# Nanobody design review: 2-C-methyl-D-erythritol 2,4-cyclodiphosphate synthase

The target was bacterial 2-C-methyl-D-erythritol 2,4-cyclodiphosphate synthase.

Target sequence: MKIRVGHGYDVHRWGSDKPLILGGVEIEHHQGLVAHSDGDVVLHAVTDAVLGALALGDIGQHFPDTDERYAGADSAELLSHAVSLCQEKEFKTGNIDVTIVAQAPKMAPHIDDMRSSIAQCLKTCIDNVNVKATTTEKLGFVGREEGIACHAVVLMESF

Starting nanobody, with each chain numbered sequentially: QGQLVESGGGLVQPGGSLRLSCADAGDTFRFHTMAWYRQAPGKERELVARIRSTGTAKYADFVKGRFTISRDNAKSTLYLQMNSLKPEDTAMYYCARSGSDRRTGRESYYWGQGTRVTVSA

The predicted pose of the binder on its target:
């Protein structure tokens, strides 16, 4: 059995009229994130982690912002595509740990729904998916509410 | 981008049912959130329901469980099952596919031509 680690990091700016979508979950908030896709910074970080684990590059290489097929696209479908690439190489998800770095909104009410959504995209059980959130104590661009950041670390396993 | 074509509208009595369909001629359907909007004469266009590529749906409050949105990604087709129809549901119904303004990254939609629904005794 081969084991590979991937890491994803993504940042999006606040200031759109799009619904706020994080980890596949629509969250009530007075604004959304600026993006060519649906702005789901969590699923983008997960996608980059999955691609990185297999040395397949990053989300931008697979889904260029110049390709109109992906304008306004749901990030869950982008992630599902990346997972299918890993399955073609005979790799599956072992586990994933996700950290959302945001001043607002509160993430706690949505964590279990995000875990379920991510588990469904990764074709794994919810016990392999952790999601956690932290503020930056009002420091930096996250603390000034200029944007949200997300880290994802994934273990991919050969089958 | 492919053209969106709605069908299934018509005249129905109160309490009746209709099933609307929207065919997406392009190859991008499975990547997008799809929605039904409606516009009654003299009113603003309003969201009826939307469904994400994963199948997760959200409904306007006035739906109150009467309508069900669904999608078939293999056929690139969006559906709206409308039950317990009321005269207030009389409107032009539009299919919408999610998009993004290339200049600003703001939400935009690609719209179909619409299908008319009339609910009258």
């Amino acid at each position: 059995m081969k084991i590979r680690v991937g890491h994803g990091y993504d940042v999006h700016r606040w200031g759109s009229d799009k619904p706020l979508i994080l980890g596949g979950v629509e969250i009530e908030h007075h604004q959304g994130l600026v993006a060519h896709s649906d702005g789901d910074v969590v699923l983008h970080a997960v996608t980059d982690a999955v691609l990185g684990a297999l040395a397949l590059g990053d989300i931008g290489q697979h889904f260029p912002d110049t390709d109109e097929r992906y304008a306004g696209a749901d990030s869950a479908e982008l992630l599902s595509h990346a997972v299918s690439l890993c399955q073609e190489k005979e790799f599956k998800t072992g586990n994933i740990d996700v950290t959302i770095v945001a001043q607002a909104p509160k993430m706690a009410p949505h964590i279990d729904d995000m875990r379920s959504s991510i588990a469904q995209c990764l074709k794994t059980c919810i016990d392999n998916v952790n999601v956690k959130a932290t503020t930056t104590e009002k420091l930096g661009f996250v603390g000034r509410e200029e944007g949200i950041a997300c880290h994802a670390v994934v273990l991919m396993e050969s089958f | 981008q492919g053209q969106l074509v709605e069908s299934g509208g018509g005249l129905v009595q109160p309490g009746g049912s209709l099933r609307l369909s929207c065919a997406d001629a392009g190859d991008t359907f499975r990547f997008h959130t799809m929605a039904w909007y409606r516009q009654a004469p003299g009113k603003e266009r309003e969201l009826v329901a939307r469904i994400r590529s994963t199948g997760t749906a959200k409904y306007a409050d006035f739906v109150k469980g009467r309508f069900t949105i669904s999608r078939d990604n293999a056929k690139s087709t969006l559906y709206l099952q409308m039950n317990s129809l009321k005269p207030e549901d009389t409107a032009m119904y539009y299919c919408a596919r999610s998009g993004s303004d290339r200049r600003t990254g703001r939400e935009s939609y690609y719209w179909g031509q619409g299908t008319r629904v009339t609910v009258s005794a």

All structures and binding outcomes here were predicted by a model rather than measured.

## Round 1

Put simply, mutating R to L at position 52, S to R at 53 and T to S at 54 made the binder stick much less tightly in the prediction. In CDR2, R52 had formed salt bridges with target D38 and D74 and rested against I21. Binder S53 had hydrogen-bonded to target D74, while T54 only grazed the target. No reliable pose emerged. Disrupted bonding to the aspartates was a plausible cause, though no mutation was isolated. The starting design remained the baseline.

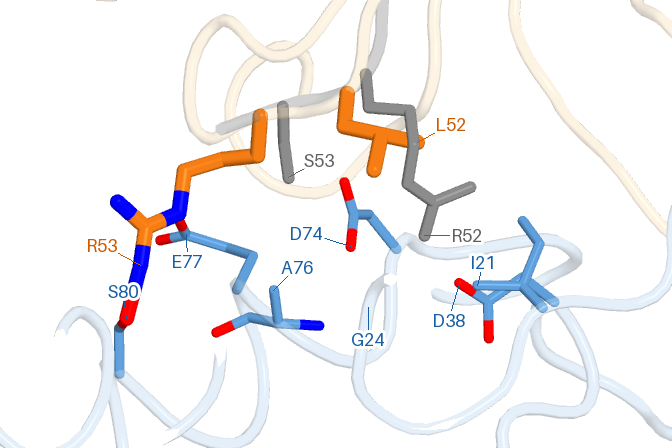
Mutations S to R at 53 and R to L at 52 near target I21, D38 and D74, with old side chains gray, new ones orange and target residues blue. These views use one predicted model apiece and draw its polar contacts as dashes; the text follows the consensus of the predictions, so the two can differ.

## Round 2

The variant with T to I at position 104 was expected to bind about as tightly as the baseline. This CDR3 threonine had only brushed target V34, and isoleucine found no lasting partner. Nearby hydrogen bonds were both gained and lost, suggesting little net effect. The mutation was not kept.

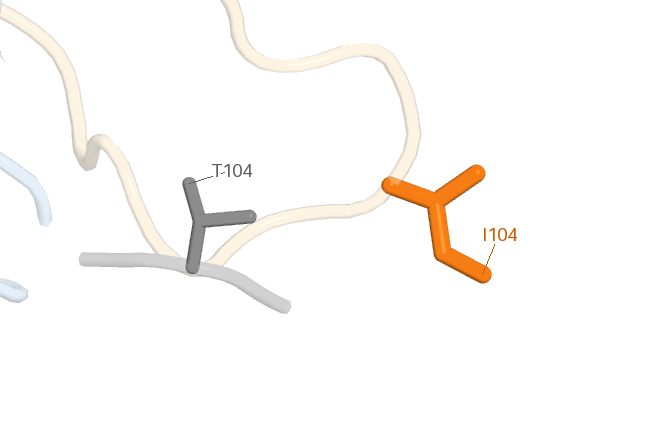
Mutation T to I at 104, with the old binder overlaid on the new pose and no target residue close enough to draw.

## Round 3

With S to T at position 53, S to N at 98 and R to S at 102, the predicted interaction suffered. Binder S53 had hydrogen-bonded to target D74 and S98 to the target G72 backbone, while R102 had paired with target E68. The variant could not be placed reliably, so crowding at either serine and the loss of charge remained only possible explanations. The baseline stood.

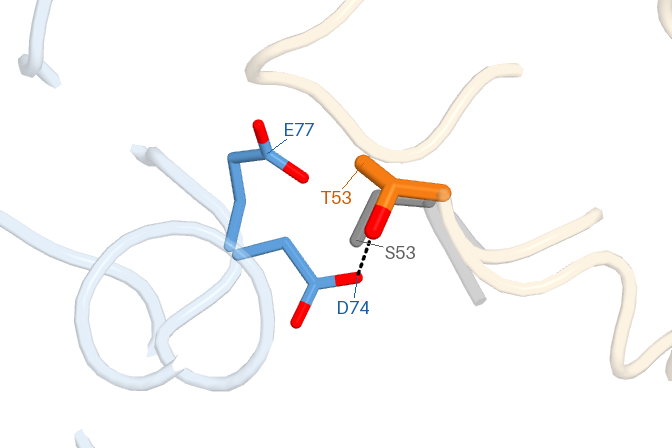
Mutation S to T at 53 beside target D74 and E77.

## Round 4

Given R to E at position 30 and R to N at 52, predicted binding dropped. Both arginines had formed salt bridges, R30 with target E77 and R52 with target D38 and D74. No dependable pose resulted, but reversing one charge and removing the other probably suited this acidic surface poorly. Neither mutation was kept.

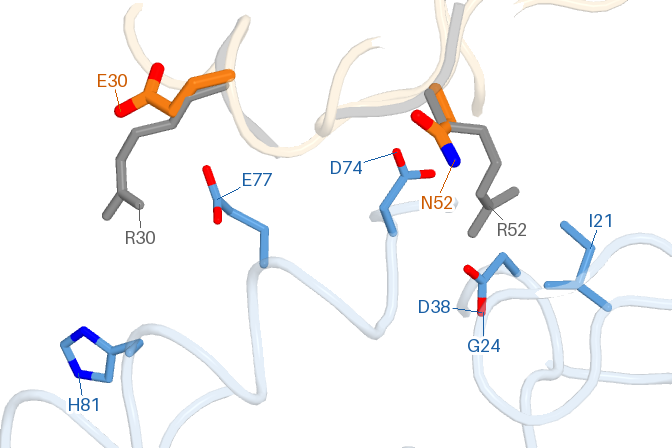
Mutations R to N at 52 and R to E at 30 near target D38, D74 and E77.

## Round 5

Mutating D to L at position 27, S to K at 53 and R to T at 106 made the modelled binder stick far less tightly. Its placement became uncertain. Binder D27 and R106 had made only glancing contact, so suspicion fell on position 53. Lysine complemented target D74 in charge, but may have been too long to replace serine's close hydrogen bond. The baseline was unchanged.

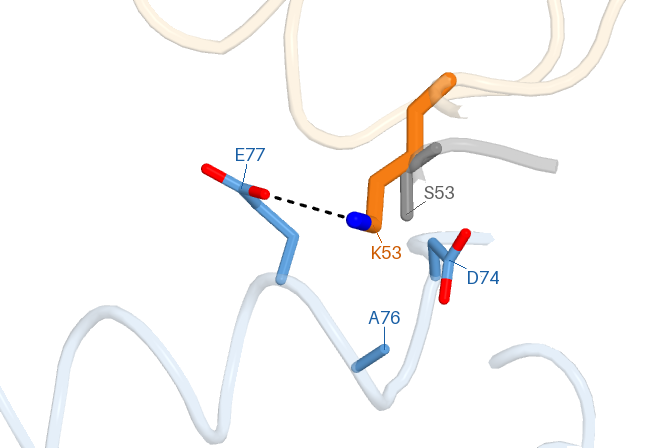
Mutation S to K at 53 near target D74, A76 and E77.

## Round 6

The variant with F to L at position 31 was expected to bind more tightly than the baseline. In CDR1, leucine preserved the packing against target Y70 and E77 and the backbone hydrogen bond with D74, giving up contact with L78. Binder S53 also gained packing and a hydrogen bond with target E77. The smaller hydrophobic side chain may have let CDR2 settle closer. This became the baseline.

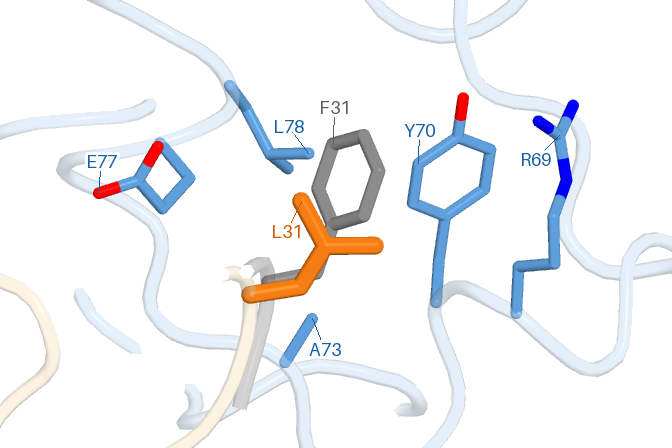
Mutation F to L at 31 among target Y70, E77 and L78.

## Round 7

With S to E at position 53 and E to Y at 107, the computed interaction suffered badly. Binder S53 had been hydrogen-bonding to target D74 and E77, while E107 lay against target D17 and K18. There was no trustworthy pose, but a glutamate at 53 would probably have been repelled by its acidic neighbours. Both mutations were discarded.

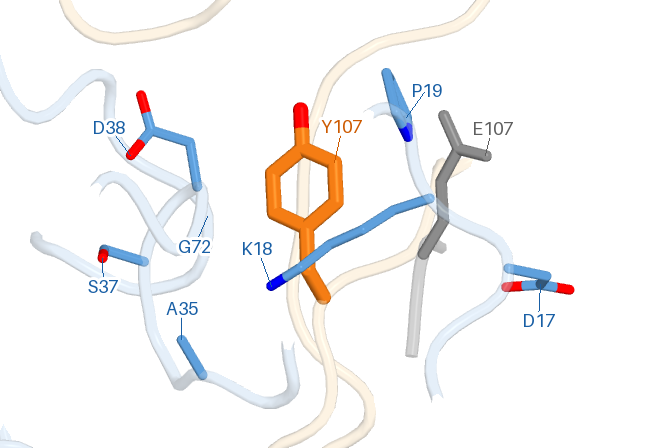
Mutation E to Y at 107 near target D17, K18 and P19.

## Round 8

Given S to E at position 98 and E to Y at 107, predicted binding dropped sharply. Glutamate lost serine's hydrogen bond to the target G72 backbone. Tyrosine leaned on target K18 and P19 but lacked the earlier backbone bond to D17. CDR1 also lost contacts, including the T33 backbone bond to target D74, suggesting that the disturbance had spread. The baseline held.

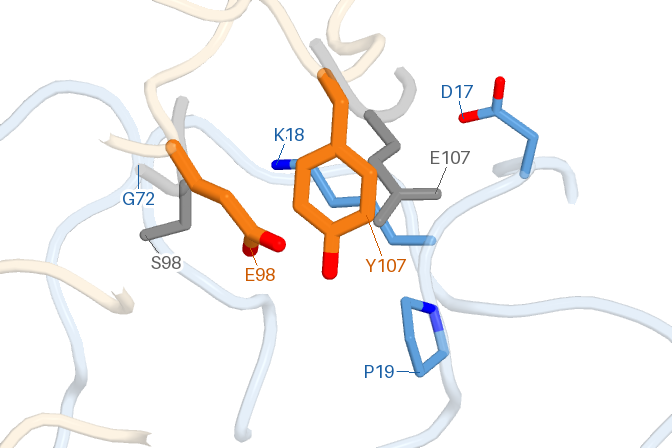
Mutations E to Y at 107 and S to E at 98 near target K18, P19 and G72.

## Round 9

Put simply, T to N at position 33 made the binder stick much less tightly in the model. This CDR1 threonine had bonded to target D74 through both backbone and side chain. Asparagine gave no credible pose, suggesting that polarity was insufficient without the reach and shape of threonine. The baseline kept T33.

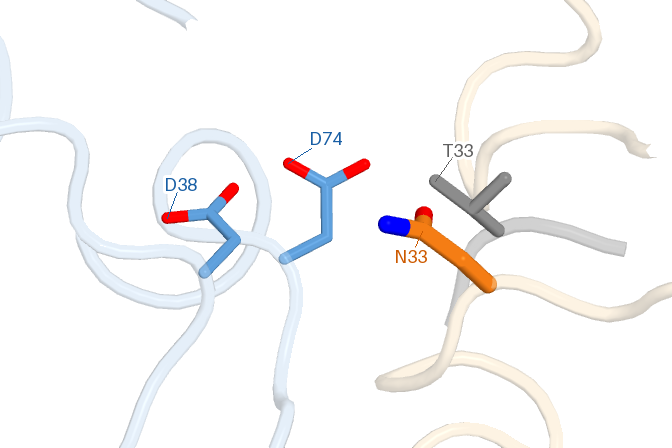
Mutation T to N at 33 beside target D38 and D74.

## Round 10

The variant with S to D at position 98, R to S at 102 and E to Y at 107 was expected to bind more weakly than the baseline. Aspartate, like glutamate earlier, lost the bond to target G72. At 102, a hydrogen bond replaced the salt bridge with target E68. Tyrosine's packing against target D17, K18 and P19 apparently did not compensate, and the variant was dropped.

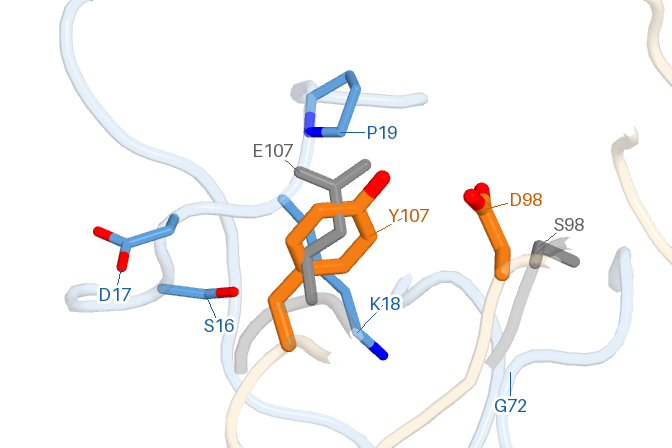
Mutations E to Y at 107 and S to D at 98 near target D17, K18, P19 and G72.

## Round 11

With L to V at position 31 and S to M at 53, the predicted interaction suffered severely. No convincing pose was found. Methionine lacked the hydroxyl that had engaged target D74 and E77, and valine may have been too short to match leucine's packing against target Y70. Their effects could not be separated, and neither was kept.

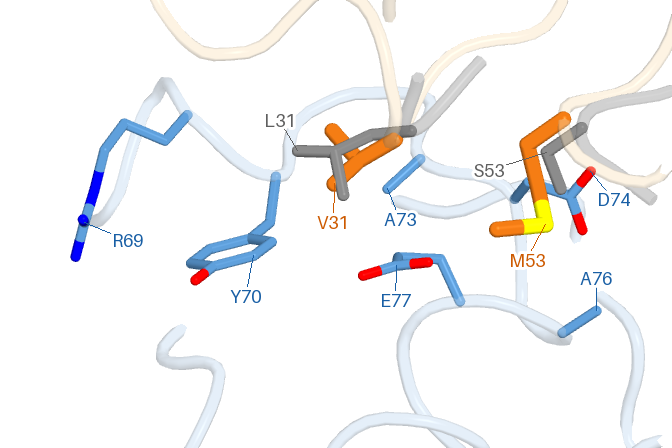
Mutations L to V at 31 and S to M at 53 near target Y70, D74 and E77.

## Round 12

Given T to V at position 28, predicted binding stayed roughly level. These similarly shaped side chains both rested against target R69, so the hydroxyl seemed dispensable at this CDR1 position. The baseline retained threonine.

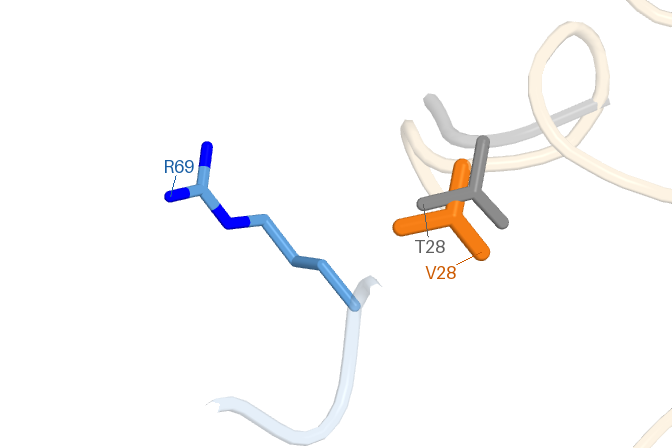
Mutation T to V at 28 beside target R69.

## Round 13

Mutating S to L at position 100 and R to N at 102 made the modelled binder stick far less tightly. Leucine still touched target H36 and A71 but lost serine's hydrogen bonds to K18 and the A35 and H36 backbones. Asparagine gave up the salt bridge with target E68, and binder S53 lost its bond to target E77. Together these polar losses probably explained the decline. The baseline stood.

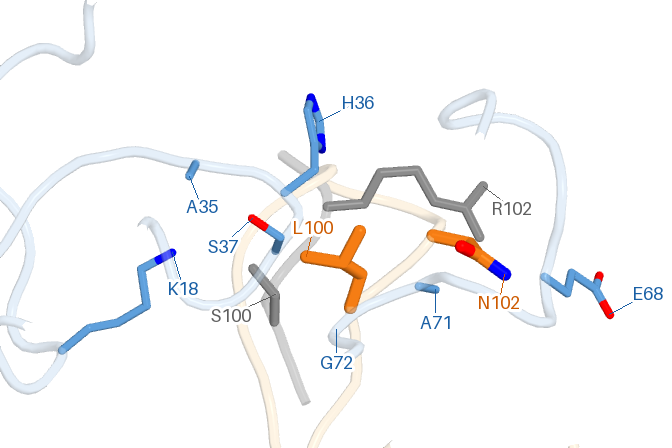
Mutations S to L at 100 and R to N at 102 near target H36, E68 and A71.

## Round 14

The variant with L to F at position 31 and E to R at 107 was expected to bind more weakly than the baseline. Arginine turned a like-charge contact with target D17 into a salt bridge. However, binder S53 lost its contacts with target E77 as phenylalanine returned, mirroring round 6. The reversion probably outweighed any gain from arginine, and neither mutation was kept.

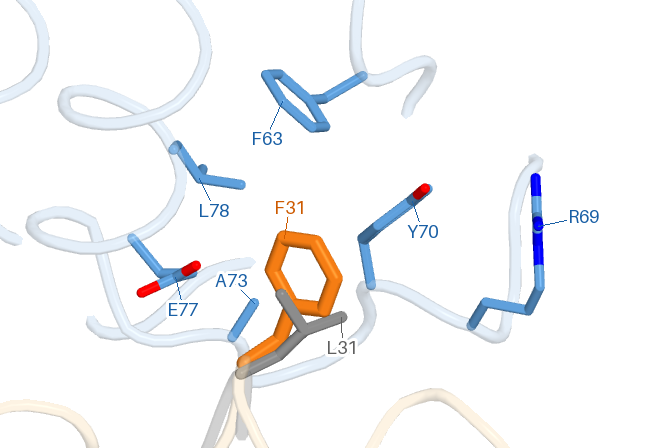
Mutation L to F at 31 among target Y70, E77 and L78.

## Round 15

With G to Q at position 99, S to V at 100 and E to Y at 107, the predicted interaction benefited. Glutamine, like glycine, only skimmed target A71 and G72. Valine gave up serine's hydrogen bonds and lay against target H36 and G72. Tyrosine removed the like charge near target D17, packed against P19 and D38, and made a backbone bond to S16. Binder R106 gained a salt bridge with target D17.

Since Y107 had also appeared in variants predicted to be weaker, the gain may have depended on a combined rearrangement of CDR3. All three mutations entered the baseline.

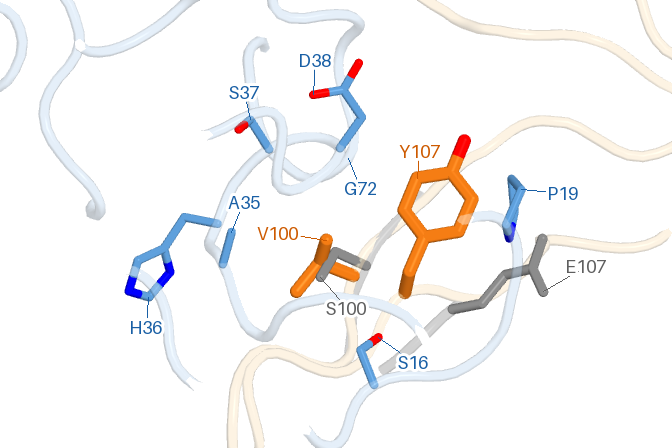
Mutations S to V at 100 and E to Y at 107 near target S16, P19, H36, D38 and G72.

## Round 16

Given S to T at position 98 and R to E at 103, predicted binding rose. Threonine kept a hydroxyl and the bond to the target G72 backbone, while neither residue at 103 had a stable partner. Binder Y107 gained packing against target H36 and S37, G105 switched its backbone bond from target A35 to H36, and V100 lost contact with target H36 and G72. The contacts did not reveal which mutation helped. Both were kept.

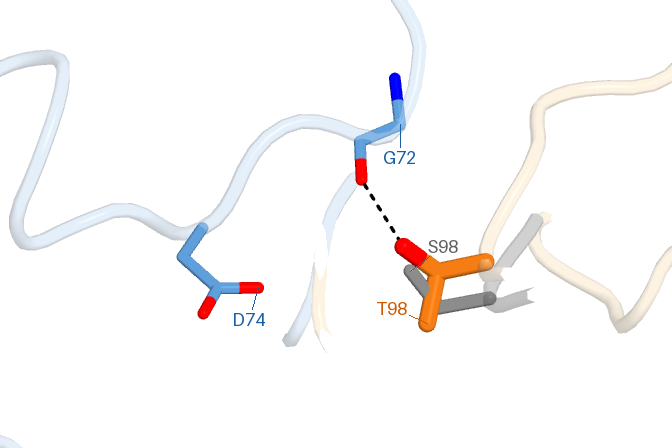
Mutation S to T at 98 near target G72 and D74.

## What the predictions favored

The round 16 design was the best overall, with a confidently modelled interface and far better predicted binding than the start. It carried L31, T98, Q99, V100, E103 and Y107.

Final sequence: QGQLVESGGGLVQPGGSLRLSCADAGDTFRLHTMAWYRQAPGKERELVARIRSTGTAKYADFVKGRFTISRDNAKSTLYLQMNSLKPEDTAMYYCARTQVDRETGRYSYYWGQGTRVTVSA

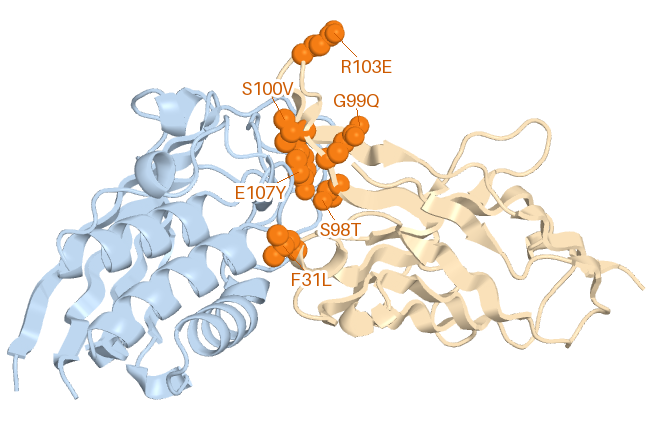
The final complex, with the target pale blue, the binder pale orange and side chains that differ from the start as orange spheres.

The predictions favored small hydroxyl side chains, binder T33 and S53, around target D74, with leucine preferred to phenylalanine at 31. Positive residues matched the target's acids: R52 with target D38 and D74, R30 with E77, R50 and K58 with E26, and R102 with E68, although none was tested alone. In CDR3, the favored combination had a small hydroxyl residue at 98 facing target G72, a compact valine at 100 beside Q99, and an aromatic Y107 against target H36, S37 and D38.

The predictions disfavored asparagine at 33, along with combinations that enlarged residue 53, put an acid at 98, or removed the salt-bridging arginines at 30, 52 or 102. Hydrophobic swaps at 28 and 104 made little predicted difference.